Q: The target is exodeoxyribonuclease VIII from Salmonella enterica, and the binder is an antibody Fv. How does the starting design sit?

Target: MDTEKTKSLDTGTAFHCRVLEPEEFSKRFIIAPEFNRRTSAGKEEEKTFLEECARTGITVLTAEEGRKIEFMYQSVMALTECIAGEVDQ

Starting design: VH: QVQLVQSGAEVKKPGASVKVSCKASGYNSLNAYIHWVRQAPGQGLEWMGYIFIALGTTKYAPRLQDRVTMTRDTSTSTVYMELSSLRSEDTAVYYCARGDHYGLDYWGQGTTVTVSS VL: DVVMTQSPLSLPVTLGQPASISCKSSQSLLTDKDLNGLNWFQQRPGQSPRRLIYEASYRASGVPDRFSGSGSGTDFTLKISRVEAEDVGVYYCMQSLETPLTFGQGTRLEIK

Predicted starting complex, target first:
């Protein structure tokens, strides 16, 4: 499976969705936490998380991808807050 | 800016249950983890568990897992923590805290629960 | 469970002087990303806890630069370079390596 190619494409699509369609973003995408793969507890946590995501069909973004999207989103929201009145996008 | 507002103080008798709410205001993210942490009078902090809002999945501290239930209502941006079979040692301030997994970045104001006979 | 041990538990400090708090964990807090799952919180009298430090050494947003964290593995230190009156409170370390998340006993910082 070419998961690396889909991850790059999903990040761009995910950002546009986050900004333009925030309710749809919440239905389509989930941001994985940073799992600690050095411990058996962390490995089991990752396995459980991914199995639950697969069951629902949601697109998983890495923690790094999530941080990038949130940083870009907050930059957009800071601009709209500075202009006028719209804080919750 | 994220703000967490909790329900008011509760006084309960041993054997009862309590349900504390935590409402997020400002930015509402379904990818947030809401943790519950309690603090008995004059004592330190004890982690109780979390709920991951997007999936509704929970993880509870083993010492409490038989008595604690966490739920969420995404339409009102509110999470709930219910603790059953209350004992006097459950007297504490109960905090909700938000983070991106195990981060506890934003804390509610706390809810005092007093269990007395 | 990962046990977190703080010392000292009580820390009287003169205004303007440095303060240092130790936190030790019963197992290494290093993750596979070579970051430590170690946090420091401040609880001022009558207030909710506030995060000061994450990943052992990174200051949280809005935290003054007189606060710094250091250490790795099992031994960690929180330092306040010059204690101010508003620094009075209880300081907790917390491991975020795995559930259950666990806190140290707390260190009560007081002005003497």
């Amino acid at each position: 499976m070419d998961t690396e190619k889909t991850k790059s494409l999903d990040t761009g699509t995910a950002f546009h969705c986050r900004v333009l369609e925030p309710e749809e973003f919440s239905k389509r995408f989930i941001i994985a936490p940073e799992f600690n793969r050095r411990t058996s507890a962390g490995k089991e946590e990752e396995k459980t998380f991914l199995e639950e995501c697969a069951r629902t069909g949601i697109t998983v973004l890495t923690a790094e991808e999530g941080r990038k999207i949130e940083f870009m989103y907050q930059s957009v929201m800071a601009l709209t807050e500075c202009i006028a009145g719209e804080v919750d996008q | 800016q994220v703000q967490l507002v909790q329900s008011g103080a509760e006084v309960k008798k041993p054997g009862a249950s309590v349900k504390v709410s935590c409402k997020a205001s400002g930015y509402n993210s379904l990818n947030a983890y809401i943790h519950w942490v309690r603090q008995a009078p004059g004592q330190g902090l004890e982690w109780m568990g979390y709920i991951f809002i997007a999936l509704g999945t929970t993880k509870y501290a083993p010492r409490l897992q038989d008595r604690v239930t966490m739920t969420r209502d995404t339409s009102t941006s509110t999470v709930y923590m219910e603790l059953s079979s209350l004992r006097s040692e459950d007297t504490a301030v109960y905090y909700c805290a938000r983070g991106d997994h195990y981060g506890l970045d934003y804390w509610g104001q706390g809810t005092t629960v007093t269990v007395s006979s | 469970d990962v046990v977190m041990t703080q010392s000292p538990l009580s820390l009287p400090v003169t205004l303007g002087q440095p303060a240092s708090i130790s936190c030790k964990s019963s197992q290494s807090l290093l993750t596979d990303k070579d970051l430590n799952g170690l946090n420091w919180f401040q609880q001022r009298p009558g207030q909710s806890p506030r995060r000061l430090i994450y990943e052992a050494s990174y200051r949280a947003s809005g935290v003054p630069d007189r606060f710094s964290g250091s250490g790795s593995g099992t031994d960690f230190t929180l330092k306040i370079s010059r204690v101010e009156a508003e620094d009075v409170g209880v300081y907790y370390c917390m491991q975020s390596l795995e559930t259950p998340l666990t806190f140290g006993q707390g260190t009560r910082l007081e002005i003497k």

A: Structures and outcomes here are computed, not measured, with each effect drawn from comparing predicted interfaces. Numbering is sequential along each chain.

VH Leu55 rests against target Glu52, VH His101 meets target Pro33, and VH Tyr102 hydrogen-bonds to target Glu45. VL Asp32 and Asp34 form salt bridges with target Arg37 and Arg38, respectively, while VL Thr31 and Leu97 touch target Asn36.

Q: What happens in VH with glutamate in place of Asn31 and phenylalanine in place of Leu55?

A: This design is more likely to bind, by the model, and becomes the parent sequence. In CDR-H1, Asn31 only grazes target Ile30, whereas glutamate lies against Ile30 and Ile31 and hydrogen-bonds to the Ile31 backbone. In CDR-H2, phenylalanine keeps leucine's contact with target Glu52 and adds Ile30, Phe49 and Cys53, a hydrophobic patch that plausibly suits a ring. The pose also changes, and neither edit can take sole credit.

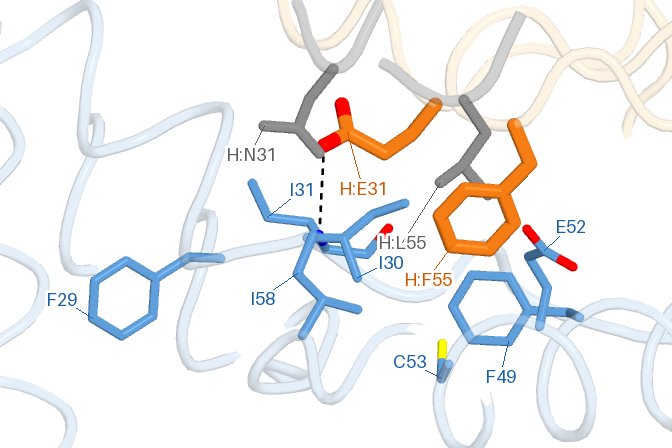
VH Glu31 and Phe55 appear near target Ile30, Ile31, Phe49 and Glu52, with old side chains gray, new ones orange and target residues blue. Only one of the repeated predictions is pictured each time, with dashes for its possible hydrogen bonds; the text goes by what most predictions agree on, which may be fewer bonds.

Q: How about arginine in place of both VH Phe55 and VL Thr99?

A: The model finds binding far less likely and gives no reliable pose. Trading the ring for a charge probably suits the hydrophobic patch poorly. Thr99, in CDR-L3, only brushes target Ala41, but a bulky replacement could also contribute.

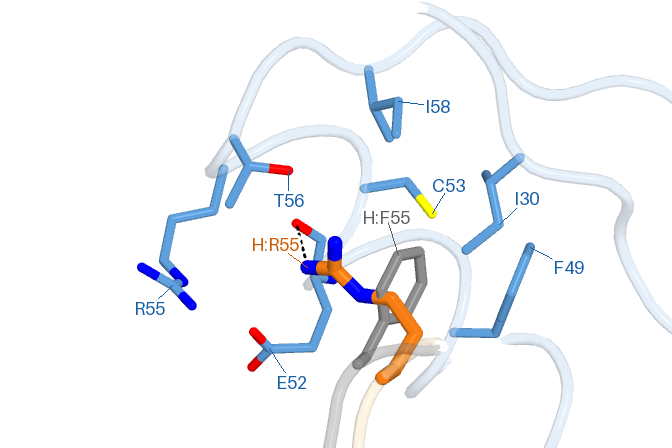
Arginine in place of VH Phe55 is shown with target Ile30, Phe49, Glu52 and Cys53.

Q: And valine in place of VH Tyr27?

A: Predicted binding becomes much less likely. This CDR-H1 tyrosine hydrogen-bonds to the backbone of target Gly66 and Arg67 and leans on Glu70. The variant's placement is uncertain, but valine has neither the reach nor the hydroxyl to hold that helix in the same way.

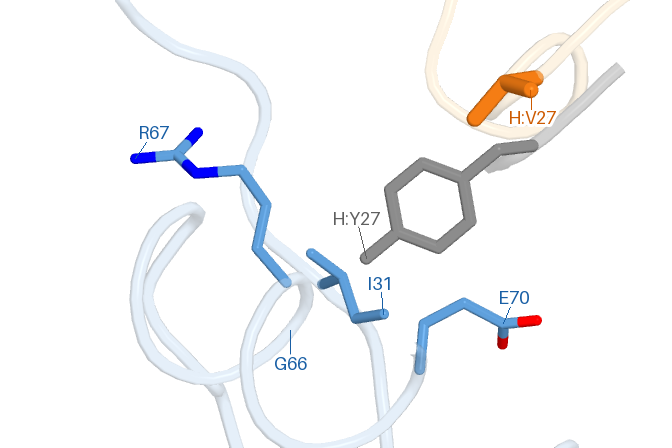
Valine in place of VH Tyr27 is shown with target Gly66, Arg67 and Glu70.

Q: What about phenylalanine in place of both VH Tyr33 and VH Tyr50?

A: By the model, this design is far less likely to bind. Tyr33 in CDR-H1 touches target Pro33, Phe35 and Glu45, and Tyr50 in CDR-H2 also meets that glutamate. Only the hydroxyls are removed, yet no dependable pose remains. One or both may suit the polar surroundings of the glutamate, though the parent contacts include no hydrogen bond from either to the target.

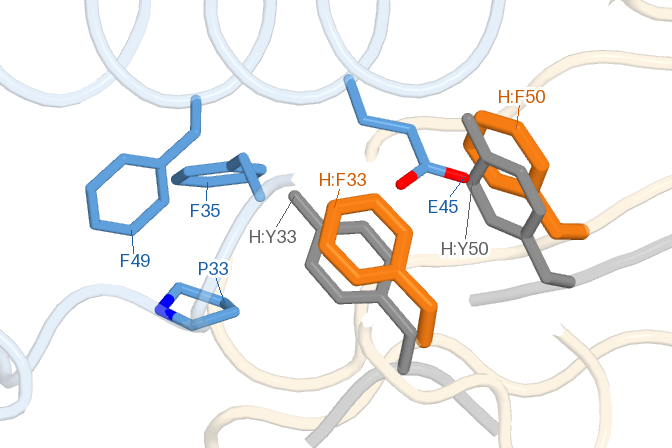
Phenylalanines in place of VH Tyr33 and Tyr50 appear with target Pro33, Phe35 and Glu45.

Q: What does proline in place of VL Glu98 do?

A: It sharply lowers the modelled chance of binding. This CDR-L3 glutamate only skims target Ser40 and Ala41, and the variant has no settled pose, so contacts explain little. Proline might distort the loop by restricting its backbone.

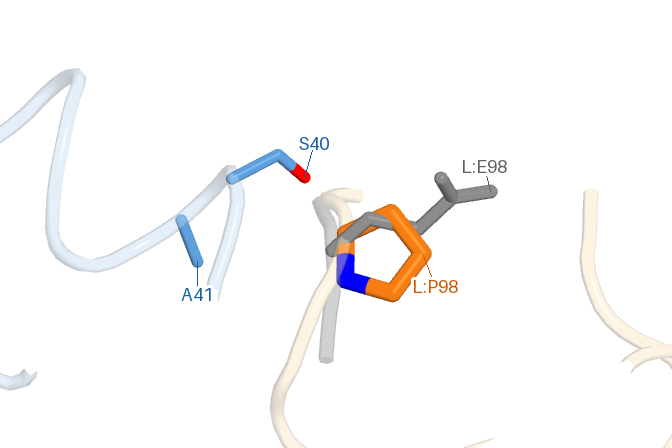
Proline in place of VL Glu98 is laid onto the parent pose beside target Ser40 and Ala41.

Q: And glycine in place of VH Tyr33?

A: Binding is far less likely in the prediction, which cannot place the antibody with confidence. Glycine leaves no side chain to meet target Pro33, Phe35 and Glu45, and may also loosen the loop.

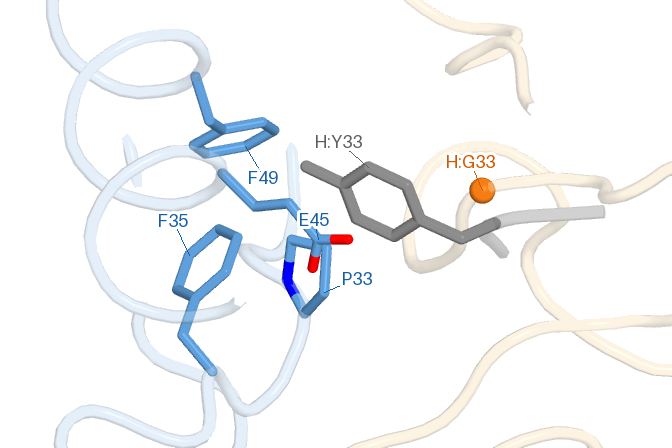
Glycine in place of VH Tyr33 is shown with target Pro33, Phe35 and Glu45.

Q: How does glycine in place of VH Phe55 fare?

A: The model rates it much less likely to bind. No clear pose emerges once the ring against target Ile30, Phe49, Glu52 and Cys53 is gone. As a single edit, it supports the idea that covering this patch matters, although added flexibility could play a part.

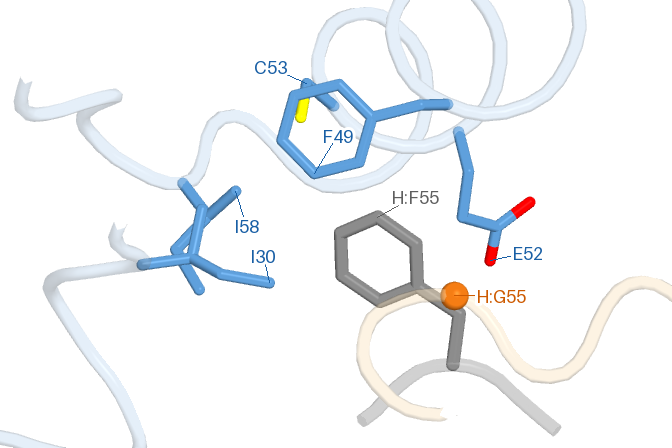
Glycine in place of VH Phe55 is laid onto the parent pose near target Ile30, Phe49, Glu52 and Cys53.

Q: What about tyrosine in place of VL Asp32?

A: This design is about as likely to bind, by the model, so the edit is not kept. In the parent's present pose, this CDR-L1 aspartate has no consistent target contact. Tyrosine reaches target Arg38, while VL Lys33 loses its contact with that residue and VH Tyr27 gains packing against target Arg67. These shifts may cancel out.

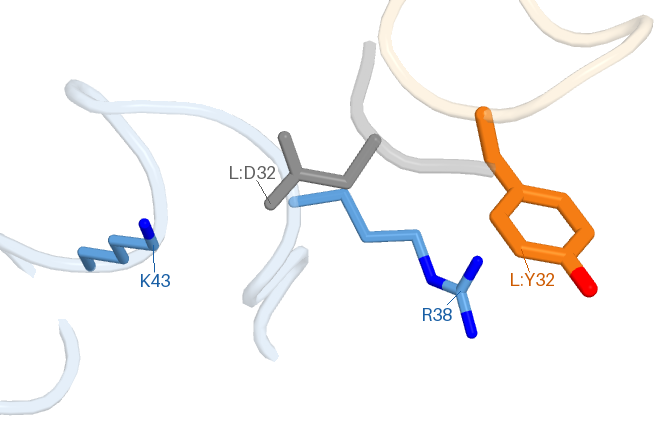
Tyrosine in place of VL Asp32 appears with target Arg38 and Lys43.

Q: And valine in place of VH Tyr33?

A: The computed likelihood of binding falls steeply, leaving no trustworthy pose. Short, branched valine presumably cannot span target Pro33, Phe35 and Glu45 as tyrosine does. Hydrophobic character alone seems insufficient here.

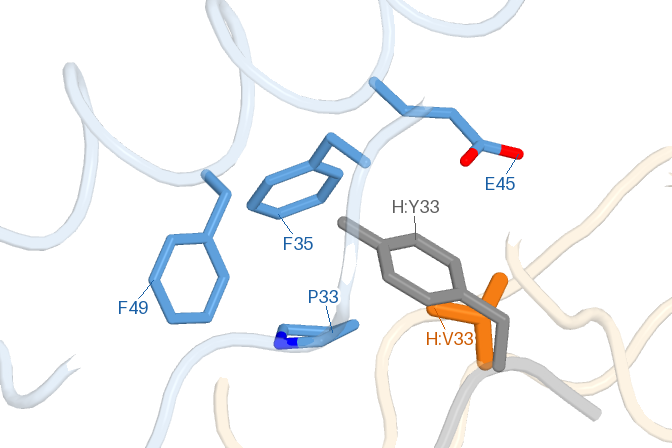
Valine in place of VH Tyr33 is shown with target Pro33, Phe35 and Glu45.

Q: What follows from leucine in place of VH Phe55 with arginine in place of VL Ser96?

A: The pair makes binding far less likely, by the model, and the pose is unresolved. Restoring leucine probably covers less of the patch around target Phe49. Arginine might also crowd CDR-L3, where serine lightly touches target Thr39 and Ala41. The two effects cannot be separated.

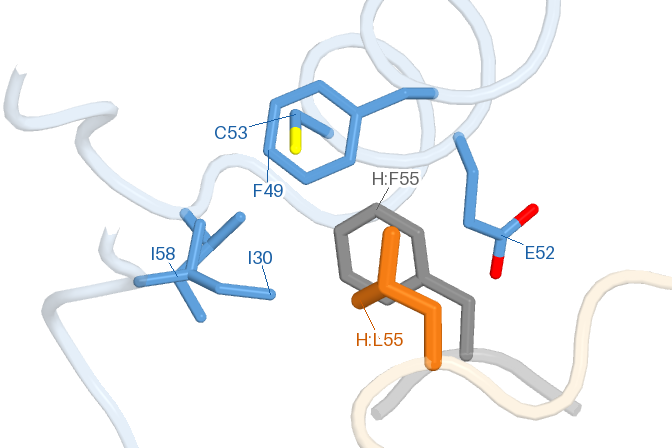
Leucine in place of VH Phe55 appears with target Ile30, Phe49, Glu52 and Cys53.

Q: How about tryptophan in place of VH Phe52?

A: That design is predicted to be much less likely to bind. The CDR-H2 phenylalanine sits against target Ile30, Pro33 and Phe49. A larger ring system may not fit there, though without a reliable pose crowding remains an inference.

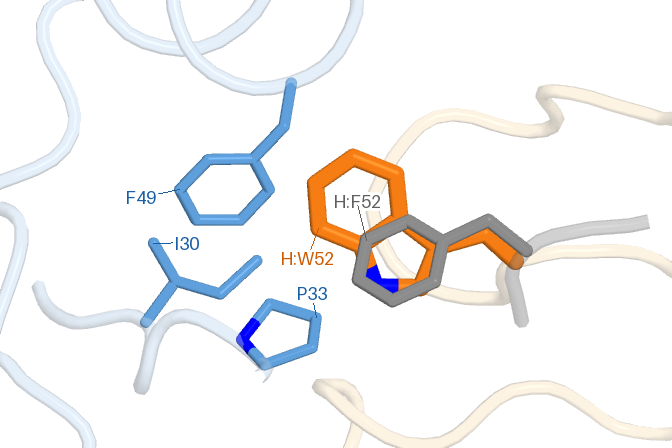
Tryptophan in place of VH Phe52 is shown with target Ile30, Pro33 and Phe49.

Q: And tryptophan in place of VH Glu31?

A: The model judges binding less likely and leaves the placement in doubt. Glutamate lies along target Ile30 and Ile31, bonding to the latter's backbone. Tryptophan's side chain could offer packing but cannot accept that hydrogen bond, which may explain the loss.

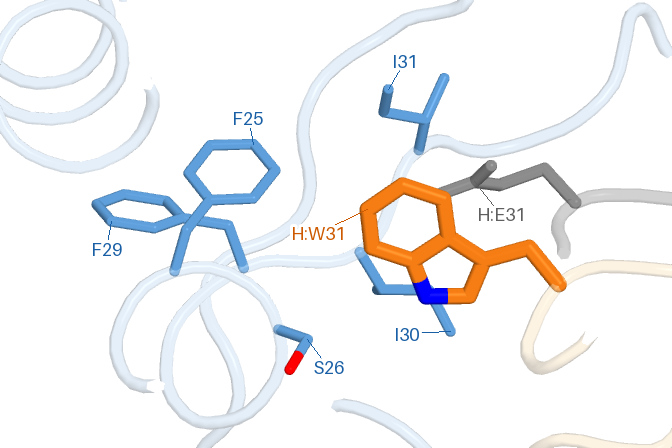
Tryptophan in place of VH Glu31 appears with target Phe29, Ile30 and Ile31.

Q: What happens in VH with asparagine in place of Glu31 and phenylalanine in place of Tyr33?

A: Binding is less likely, by the model, with no firm pose. Asparagine may be too short to reach the target Ile31 backbone, and phenylalanine removes the hydroxyl from a ring that meets target Glu45. Either or both could be responsible.

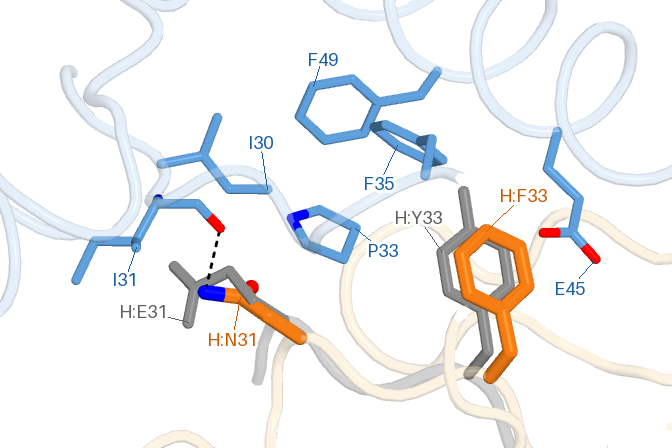
Asparagine in place of VH Glu31 and phenylalanine in place of VH Tyr33 appear with target Ile31, Pro33 and Glu45.

Q: What about arginine in place of VL Lys33?

A: The model makes this design more likely to bind, and it becomes the parent sequence. The CDR-L1 lysine touches target Arg38, whereas arginine keeps the positive charge but has no lasting target contact. The contacts do not clearly explain the gain.

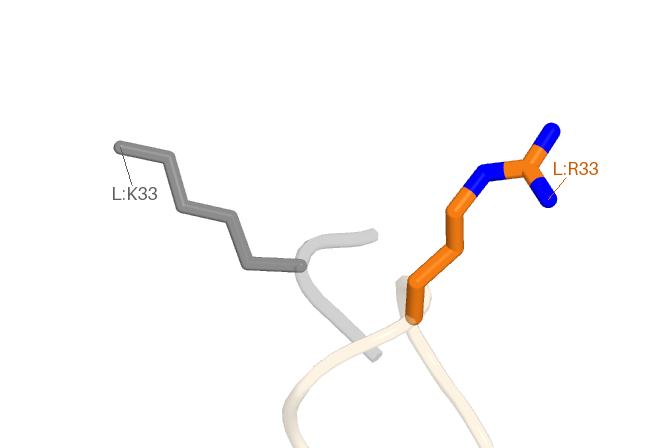
Arginine in place of VL Lys33 is shown with the old binder laid onto the new pose and no target residue close enough to draw.

Q: And tyrosine in place of VL Thr31?

A: Predicted binding becomes more likely, so this edit joins the parent sequence. The CDR-L1 threonine touches only target Arg38. Tyrosine keeps that contact, extends to Asn36 and Thr39, and hydrogen-bonds to Asn36. A ring with a polar tip seems to suit this polar target loop, even though VH His101 loses its packing against target Phe35.

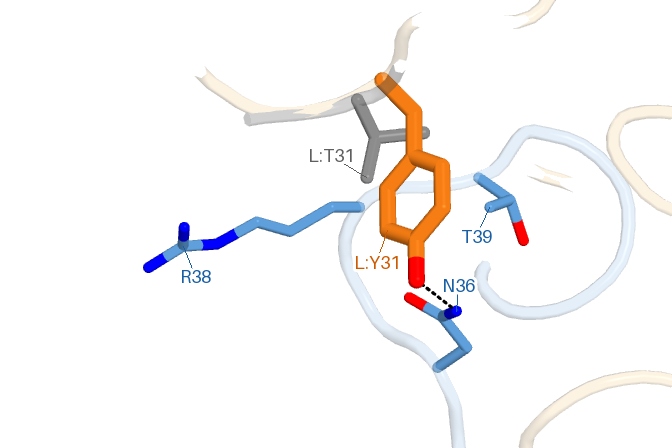
Tyrosine in place of VL Thr31 appears with target Asn36, Arg38 and Thr39.

Q: How does asparagine in place of VL Tyr58 fare?

A: The modelled chance of binding is essentially unchanged, and the parent sequence stays. Neither residue at this CDR-L2 position keeps in contact with the target, which probably explains the tolerance.

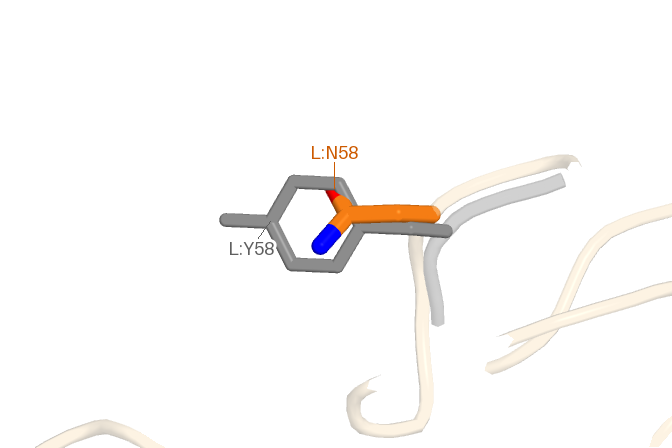
Asparagine in place of VL Tyr58 is shown with no target residue near enough to draw.

Q: What about leucine in place of both VH Tyr27 and VH Glu31?

A: By the model, binding is far less likely, and no convincing pose results. Leucine side chains cannot reproduce tyrosine's hydrogen bonds to the backbone of target Gly66 and Arg67, or glutamate's to that of target Ile31. Losing these is a plausible cause, though each edit's share is unknown.

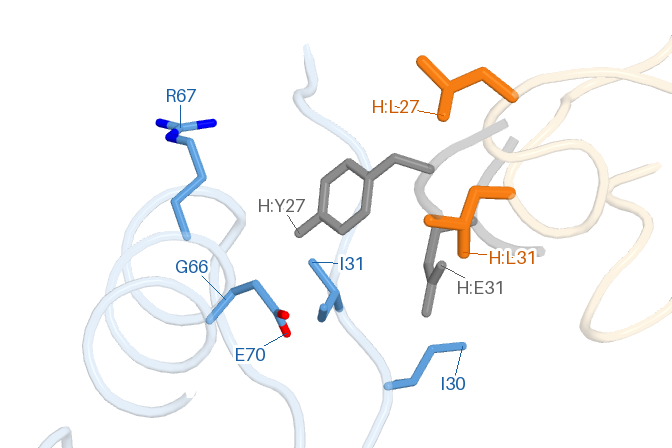
Leucines in place of VH Tyr27 and Glu31 appear with target Ile31, Gly66, Arg67 and Glu70.

Q: Which design comes out best overall?

A: It is the one carrying VH Glu31 and Phe55 with VL Tyr31 and Arg33. By the model, it is far more likely to bind than the start, and its interface is predicted with moderate confidence.

Its sequence is: VH: QVQLVQSGAEVKKPGASVKVSCKASGYNSLEAYIHWVRQAPGQGLEWMGYIFIAFGTTKYAPRLQDRVTMTRDTSTSTVYMELSSLRSEDTAVYYCARGDHYGLDYWGQGTTVTVSS VL: DVVMTQSPLSLPVTLGQPASISCKSSQSLLYDRDLNGLNWFQQRPGQSPRRLIYEASYRASGVPDRFSGSGSGTDFTLKISRVEAEDVGVYYCMQSLETPLTFGQGTRLEIK

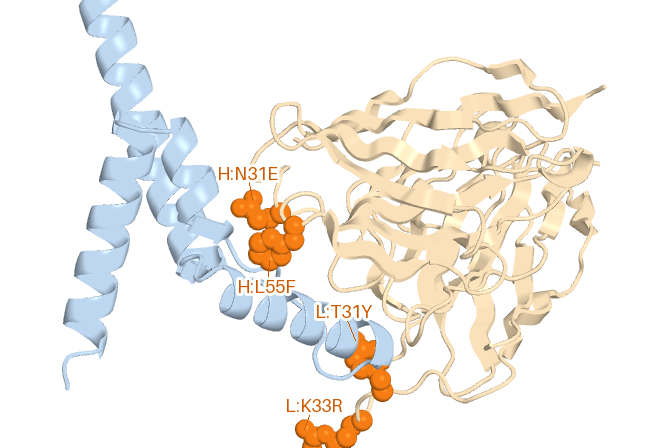
The whole complex shows the target in pale blue and the binder in pale orange, with side chains that differ from the start as orange spheres.

Q: What does this target want from a binder?

A: The predictions favor phenylalanines at VH 52 and 55 over the hydrophobic patch around target Ile30 and Phe49. They favor tyrosine at VH 33 against target Pro33, Phe35 and Glu45, with VH Tyr50 alongside, though that residue is never edited alone. They also prefer side chains that hydrogen-bond to the target backbone, as VH Tyr27 and Glu31 do, and tyrosine at VL 31 against the target loop from Asn36 to Thr39. Arginine is preferred to lysine at VL 33 for unclear reasons.

The modelled interface also has salt bridges from VH Lys59 to target Glu44 and from VL Asp32 to target Arg38, plus hydrogen bonds from VH His101 and VL Leu97 to the target backbone, but no design isolates their value.

The predictions argue against shrinking VH Tyr27, Tyr33 or Phe55, enlarging VH Phe52, removing the hydroxyls of VH Tyr33 and Tyr50 together, putting a bulky hydrophobic residue at VH 31, or placing proline at VL 98.